Student: The target is a bacterial VOC domain-containing protein, possibly just one domain of it.

Its sequence is: MANHLSHFAVSADNTDRARRFYERAFGWAFQPYGPPGFYLLETSGAGKGGRVPGALQKRFEVVPGVTLAGYECTISVPDVDAAASAVAKNGGKVLMPRATIPSVGSLIRFADTENNIVCAMQYENPSL

The starting design is a 65-residue minibinder: DEEEKEEAKEAFLELLKRLKKLKRDKDGGDSSDEIKDLIVEILSLFFRLAGDPAFREMIDEYKKQ

In silico complex, binder last:
Amino acid sequence: MANHLSHFAVSADNTDRARRFYERAFGWAFQPYGPPGFYLLETSGAGKGGRVPGALQKRFEVVPGVTLAGYECTISVPDVDAAASAVAKNGGKVLMPRATIPSVGSLIRFADTENNIVCAMQYENPSL
Amino acid sequence: DEEEKEEAKEAFLELLKRLKKLKRDKDGGDSSDEIKDLIVEILSLFFRLAGDPAFREMIDEYKKQ
């Protein structure tokens, strides 16, 4: 059973400015995708194992009234209902109850004890 | 704004249809990297749109297919 980081999202007020920052400072590569100003991050760093896929997108309210200053990370979990219970039992708070994306999986959005907003996702294909 | 949201919703639906087709066709192929990339794309759009009630209705309608 793996409970690992599987995705992250970078929010930006100006996605072109953010894209150029990460390209210049860290050599990240971005592929334009979907609506204007949305990018998928290629984290192909050459020979280190374990790349985490990501996105760069325009800032939005992750829950009503809240935007993120940090990255929103997703933890891959084997059972999202069990994860929701564990979050609640251990001092966190489920902010977005279970939502299902057809053919992809089911997820929650929660706050940990430090008020970081995080997602837990049960993928249909657990090798993700 | 509203035009960007509508474009994102259309992209999300198109990606779901493509994912469904790829999973159906995968029985004889090796497309797991393409499926993983598509899942990342779908997930990223979902997070952007999840707070919009019209988007939730759109997903519910798609599920009835």

Where does it sit?

Tutor: Its second helix lies across target strands bearing His7, Leu107 and Met121. Its first and third helices reach the target loops around Pro35 and Pro102. Every structure and outcome here is computed, with no binding measured.

Student: Each mutant is compared with the parent sequence, the best design so far. What does Lys23→Pro do in the binder's first helix?

Tutor: Lys23 hydrogen-bonds to the backbone of target Ser103 and forms a salt bridge with Glu124. Predicted affinity is essentially unchanged, and the parent stays. Pro23 makes no lasting target contact, so those polar links seem dispensable.

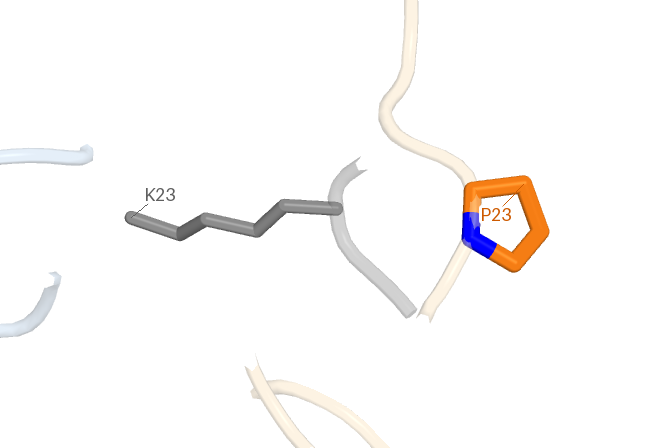
Lys23→Pro with the old binder overlaid on the new pose, old side chain gray and new orange; target residues, blue in close-ups, are too distant to appear. Dashes in these pictures mark polar contacts in a single prediction; some don't hold up in repeat predictions, and the text doesn't count them.

Student: What about Leu43→Ile with Phe46→Gln, in the second helix?

Tutor: Leu43 rests against target His7 and Met121, and Phe46 against Ala99, Ile101 and Leu107. This mutant is a poorer predicted binder and is dropped. It cannot be placed reliably on the target. Polar glutamine may suit that greasy patch badly, but isoleucine's different branching could also matter.

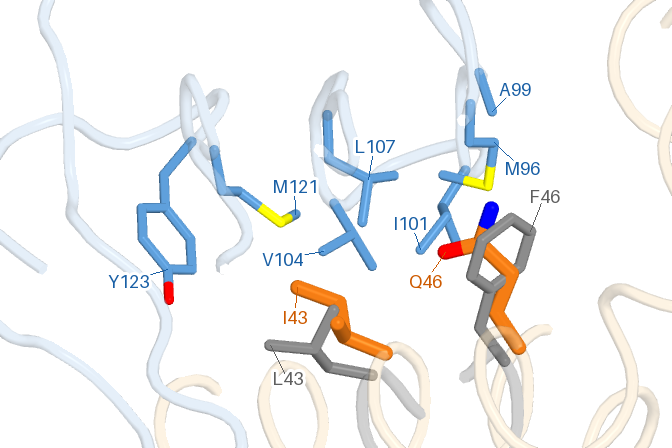
Leu43→Ile and Phe46→Gln overlaid on the earlier pose, near target Ile101, Leu107 and Met121.

Student: And Leu43→Pro, Ser44→Thr, Leu45→Asn and Phe47→Ala together?

Tutor: Besides the Leu43 contacts, Ser44 hydrogen-bonds to target His7 and touches Phe38, Leu45 meets Pro35, and Phe47 covers Leu107 and Cys119. The modelled interaction gets much weaker, with no trustworthy pose. Proline probably disrupts the helix while asparagine and alanine remove nonpolar surface, though their effects cannot be separated.

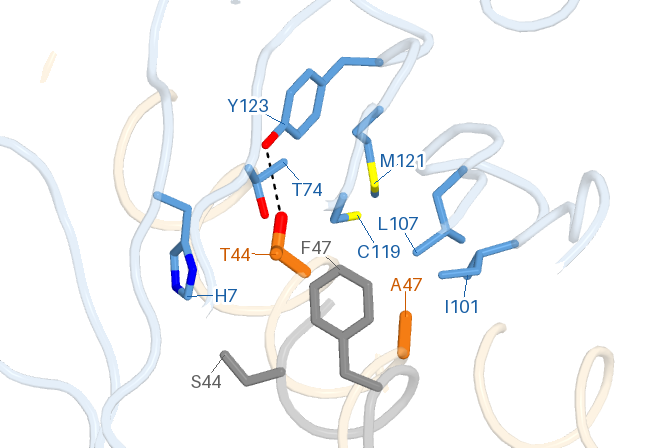
Phe47→Ala and Ser44→Thr, with target His7, Leu107 and Cys119.

Student: How does Glu4→Asp with Arg48→Tyr fare?

Tutor: Glu4 forms a salt bridge with target Lys58, while Arg48 only grazes Pro35 and Phe60. Predicted affinity rises, and this becomes the parent sequence. Asp4 keeps the bridge and lies against Lys58, and Tyr48 settles against target Phe38, Lys58 and Phe60. The backbone of binder Ser44 also gains a hydrogen bond to target Gln57. A ring plausibly suits these aromatic neighbours, but both substitutions may contribute.

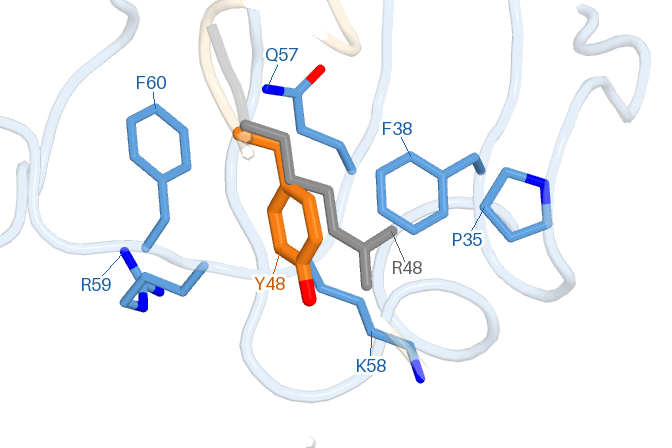
Arg48→Tyr beside target Phe38, Lys58 and Phe60.

Student: What happens with Lys23→Ser, Ser31→Ala, Ile59→Pro and Tyr62→Arg?

Tutor: Lys23 has its links to target Ser103 and Glu124, and Ser31, in a binder loop, brushes Asn125. In the third helix, Ile59 skims target Thr100 and Pro102, and Tyr62 leans on Pro102. The mutant is predicted to bind far more weakly and is discarded. Its placement is uncertain. Since position 23 tolerates proline, damage to the third helix is a likelier cause.

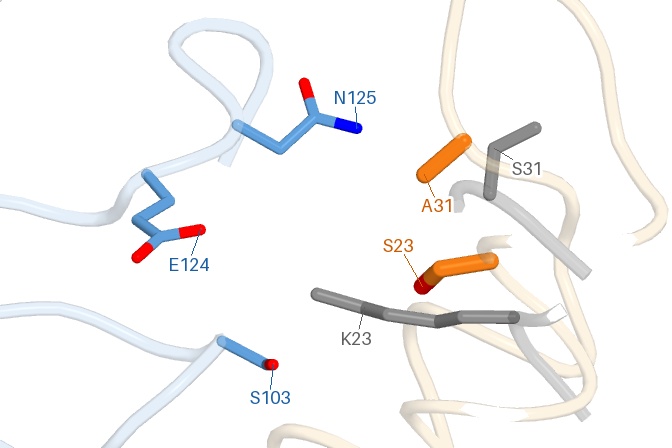
Lys23→Ser and Ser31→Ala near target Ser103, Glu124 and Asn125.

Student: Suppose we combine Lys23→Asn, Asp30→Tyr, Phe46→Met and Tyr48→Asp.

Tutor: Lys23 has the same partners, and Asp30 touches target Asn125. Phe46 now sits against target Met96, Ile101 and Leu107, and Tyr48 against Phe38, Lys58 and Phe60. Predicted affinity falls sharply, so the parent stays. No dependable pose emerges. Losing both rings could be costly, particularly with a charged aspartate facing the target's phenylalanines.

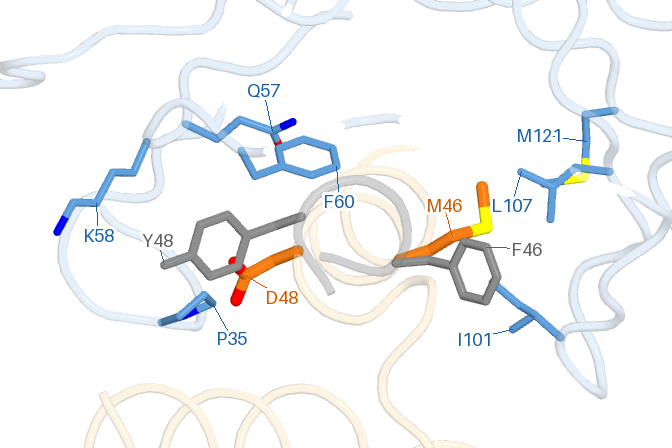
Phe46→Met and Tyr48→Asp, with target Lys58, Phe60, Ile101 and Leu107.

Student: What does Leu45→Met do alone?

Tutor: In this parent, Leu45 nestles among target Tyr33, Pro35 and Phe38. The modelled interaction gets weaker, and leucine is retained. Met45 reaches the same residues, while nearby contacts shift and binder Phe12 loses target Ile101. The contacts offer no clear explanation, though branched leucine may fit better than flexible methionine.

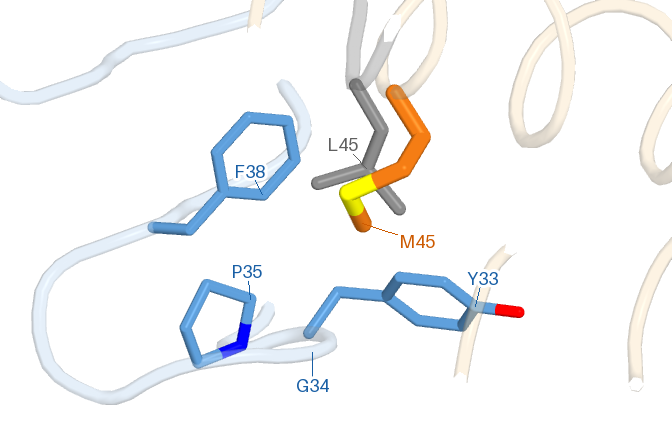
Leu45→Met among target Tyr33, Pro35 and Phe38.

Student: And Lys36→Gln?

Tutor: Lys36, in the second helix, lies against target Leu128. Predicted binding is about the same, and the parent is kept. Gln36 preserves the contact, suggesting that it relies on the side chain's carbon stretch more than its charge.

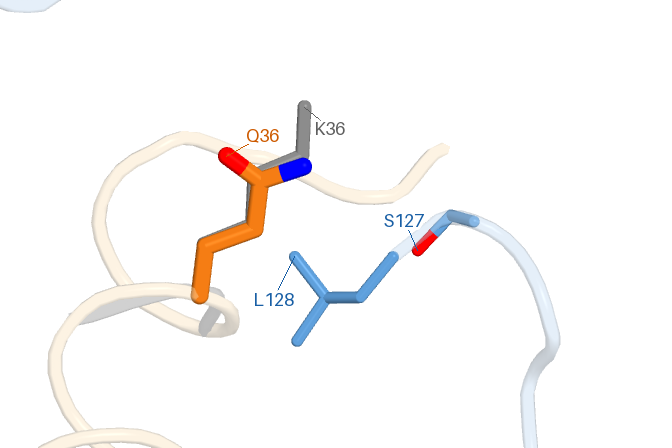
Lys36→Gln next to target Ser127 and Leu128.

Student: What about Asp4→Asn with Lys36→Ser?

Tutor: Asp4 pairs with target Lys58, and Lys36 meets Leu128. The result is a poorer predicted binder, which is set aside. Neutral Asn4 loses the salt bridge and touches target Pro35 instead, while short Ser36 only brushes Asn125, Ser127 and Leu128. Either loss could account for it.

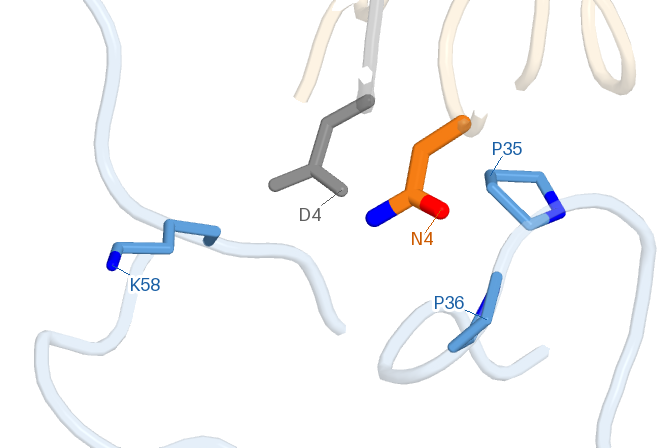
Asp4→Asn near target Pro35, Pro36 and Lys58.

Student: How about Leu45→Gln?

Tutor: This replaces the leucine touching target Tyr33, Pro35 and Phe38. The mutant is predicted to bind much more weakly and goes no further. Of those partners, Gln45 keeps only Tyr33. Together with the methionine result, this suggests that the spot needs nonpolar character and also favors leucine's shape.

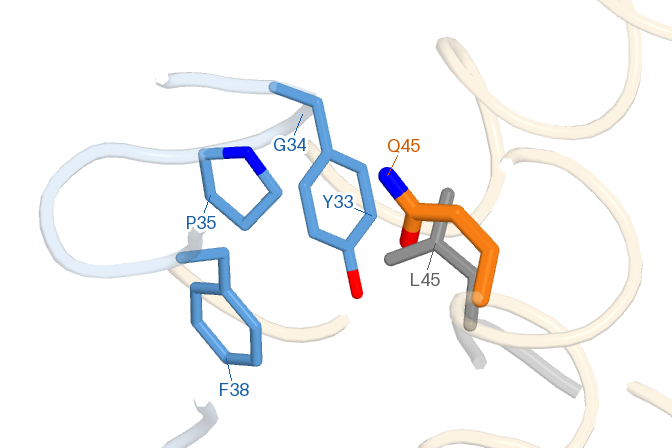
Leu45→Gln with target Tyr33, Pro35 and Phe38.

Student: What does Tyr48→Lys do?

Tutor: Tyr48 lies against target Phe38, Lys58 and Phe60. Predicted affinity falls steeply, so tyrosine stays. The mutant has no reliable pose. With just this substitution, the tyrosine clearly matters to the prediction, probably through its broad ring. Repulsion from target Lys58 may contribute, but the starting design accommodates arginine here, so charge is unlikely to be the whole story.

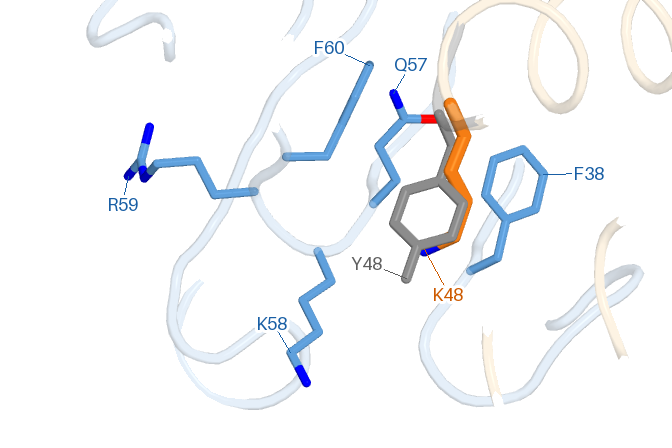
Tyr48→Lys beside target Phe38, Lys58 and Phe60.

Student: And Glu41→Met?

Tutor: Glu41 rests against target Tyr33. The modelled interaction is about as strong as before, and the parent stands. Met41 touches both target Tyr33 and Leu40, but binder Ser44 loses its hydrogen bonds to target His7 and Gln57. The gains and losses may cancel.

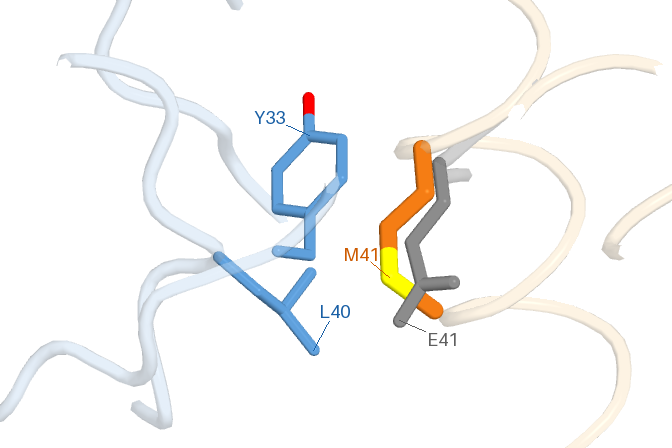
Glu41→Met against target Tyr33 and Leu40.

Student: What comes of Glu7→Arg, Ser31→Asn, Leu45→Asp and Tyr48→Phe?

Tutor: Glu7 grazes target Pro35 and Pro36, and Ser31 grazes Asn125. Leu45 and Tyr48 hold their places around target Phe38. This is a far poorer predicted binder, and it is not kept. Its pose is unresolved. Asp45 is a reasonable suspect, given the glutamine result, so we cannot judge whether phenylalanine could replace Tyr48.

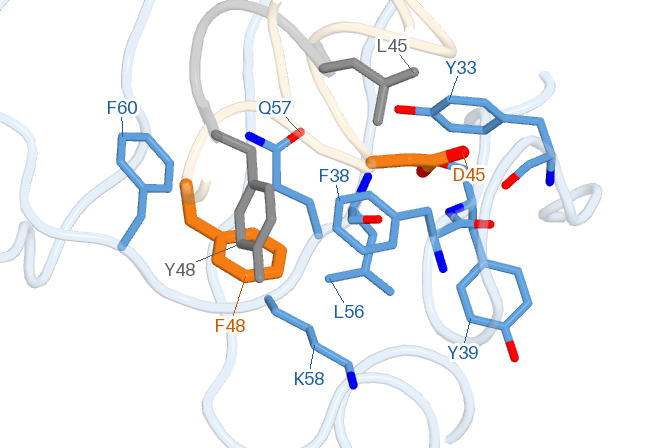
Tyr48→Phe and Leu45→Asp overlaid on the earlier pose, near target Tyr33, Phe38 and Phe60.

Student: And Asp4→Glu, Lys20→Arg, Asp30→Glu and Tyr48→Met?

Tutor: Asp4 bridges to target Lys58, Lys20 skims Ser103, Asp30 touches Asn125, and Tyr48 meets Phe38, Lys58 and Phe60. Predicted affinity falls, leaving the parent in place. Glu4 keeps the bridge, but Arg20 and Glu30 make no steady contact. Met48 retains the target's phenylalanines and loses Lys58. It may be only a partial substitute for the ring, although it is not tested alone.

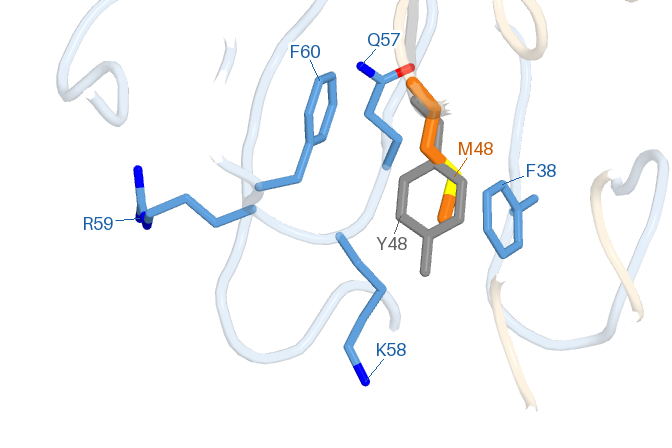
Tyr48→Met with target Phe38, Lys58 and Phe60.

Student: What about Glu7→Leu, Leu16→Tyr, Lys23→Tyr and Phe46→Leu?

Tutor: Glu7 lightly touches target Pro35 and Pro36, as Leu16 does Ile101 and Pro102. Lys23 links to target Ser103 and Glu124, and Phe46 covers Met96, Ile101 and Leu107. The modelled interaction gets far weaker, and the mutant is dropped. No convincing pose is found. Every mutant replacing Phe46 has fared poorly, which hints that its ring matters, but each carries other substitutions.

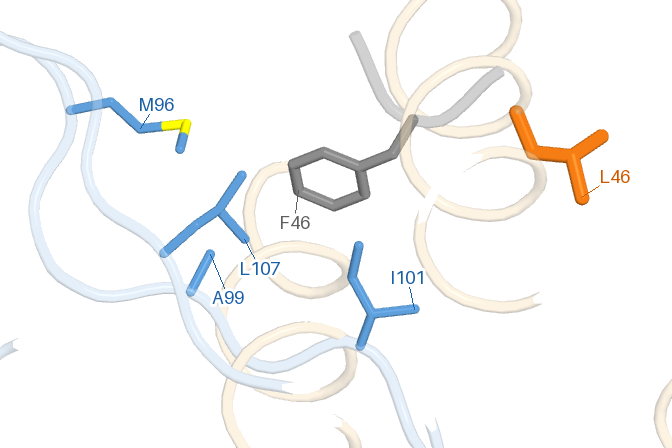
Phe46→Leu overlaid on the earlier pose, near target Met96, Ala99, Ile101 and Leu107.

Student: What does Phe47→Leu do?

Tutor: Phe47 contacts target His7, Phe60, Glu72, Leu107 and Cys119. The mutant is predicted to bind more tightly and becomes the parent sequence. Leu47 gives up those contacts, but its backbone hydrogen-bonds to target Arg109, and binder Phe46 regains target Ala99. The smaller side chain may let the helix settle differently, though the contacts alone do not explain the gain.

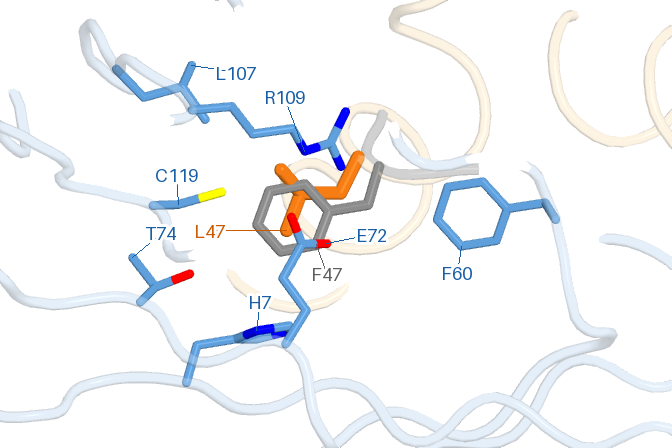
Phe47→Leu among target His7, Phe60, Leu107, Arg109 and Cys119.

Student: And Glu7→Met, Ala8→Met, Glu41→Lys and Tyr62→Phe?

Tutor: Glu7 now touches target Pro35, which Ala8 only grazes. Glu41 lies against target Tyr33 and Leu40, and Tyr62 against Pro102. This is a better predicted binder, and all four substitutions are carried forward. Met7 meets target Gly34 and Pro35, and Met8 meets Pro35 and Phe38, while Lys41 and Phe62 keep their predecessors' partners. Binder Leu15 also gains target Tyr33. Fuller nonpolar coverage of that loop is a plausible reason, but no substitution can be credited individually.

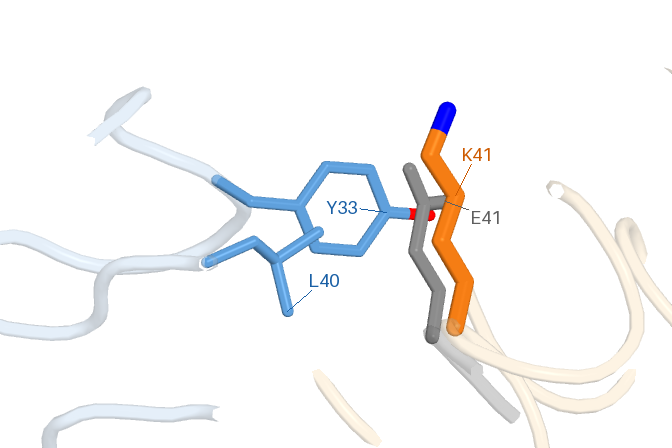
Glu41→Lys against target Tyr33 and Leu40.

Student: Which design is best overall?

Tutor: That one. Its predicted affinity is far higher than the starting design's, and its interface is modelled with confidence. It differs from the start at Asp4, Met7, Met8, Lys41, Leu47, Tyr48 and Phe62.

Its sequence is: DEEDKEMMKEAFLELLKRLKKLKRDKDGGDSSDEIKDLIVKILSLFLYLAGDPAFREMIDEFKKQ

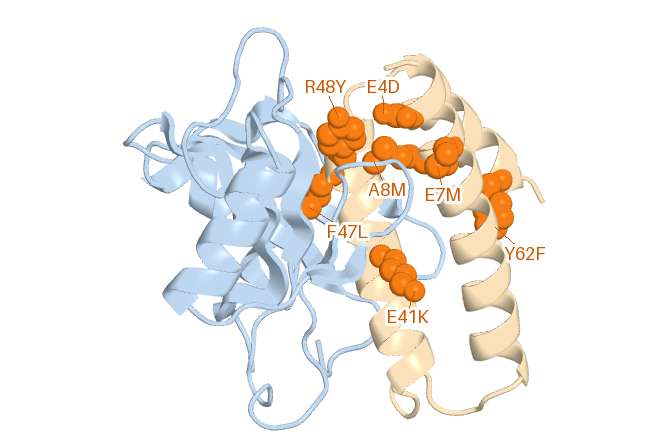
The final complex, with the target pale blue, the binder pale orange and side chains that differ from the start as orange spheres.

Student: So what does this target want from a binder?

Tutor: The predictions favor a largely nonpolar second helix. Single substitutions give the clearest evidence: leucine at binder position 45 beside target Phe38, leucine over phenylalanine at 47, and tyrosine over lysine at 48 beside target Phe60. With less certainty, they favor keeping Leu43 and hydrogen-bonding Ser44 against target His7, and Phe46 over target Ile101 and Leu107.

Around that core, the favored design has methionines at 7 and 8 on target Pro35, a ring at 62 on Pro102, and an acid at 4 facing Lys58. Binder positions 23, 36 and 41 look more tolerant, although the latter two may need a long side chain.

The predictions argue against polar residues at 45 and lysine at 48, and, from combined substitutions only, against proline in the second or third helix. They also caution against equating more contacts with higher predicted affinity, since Leu47 touches less of the target than phenylalanine and is still preferred.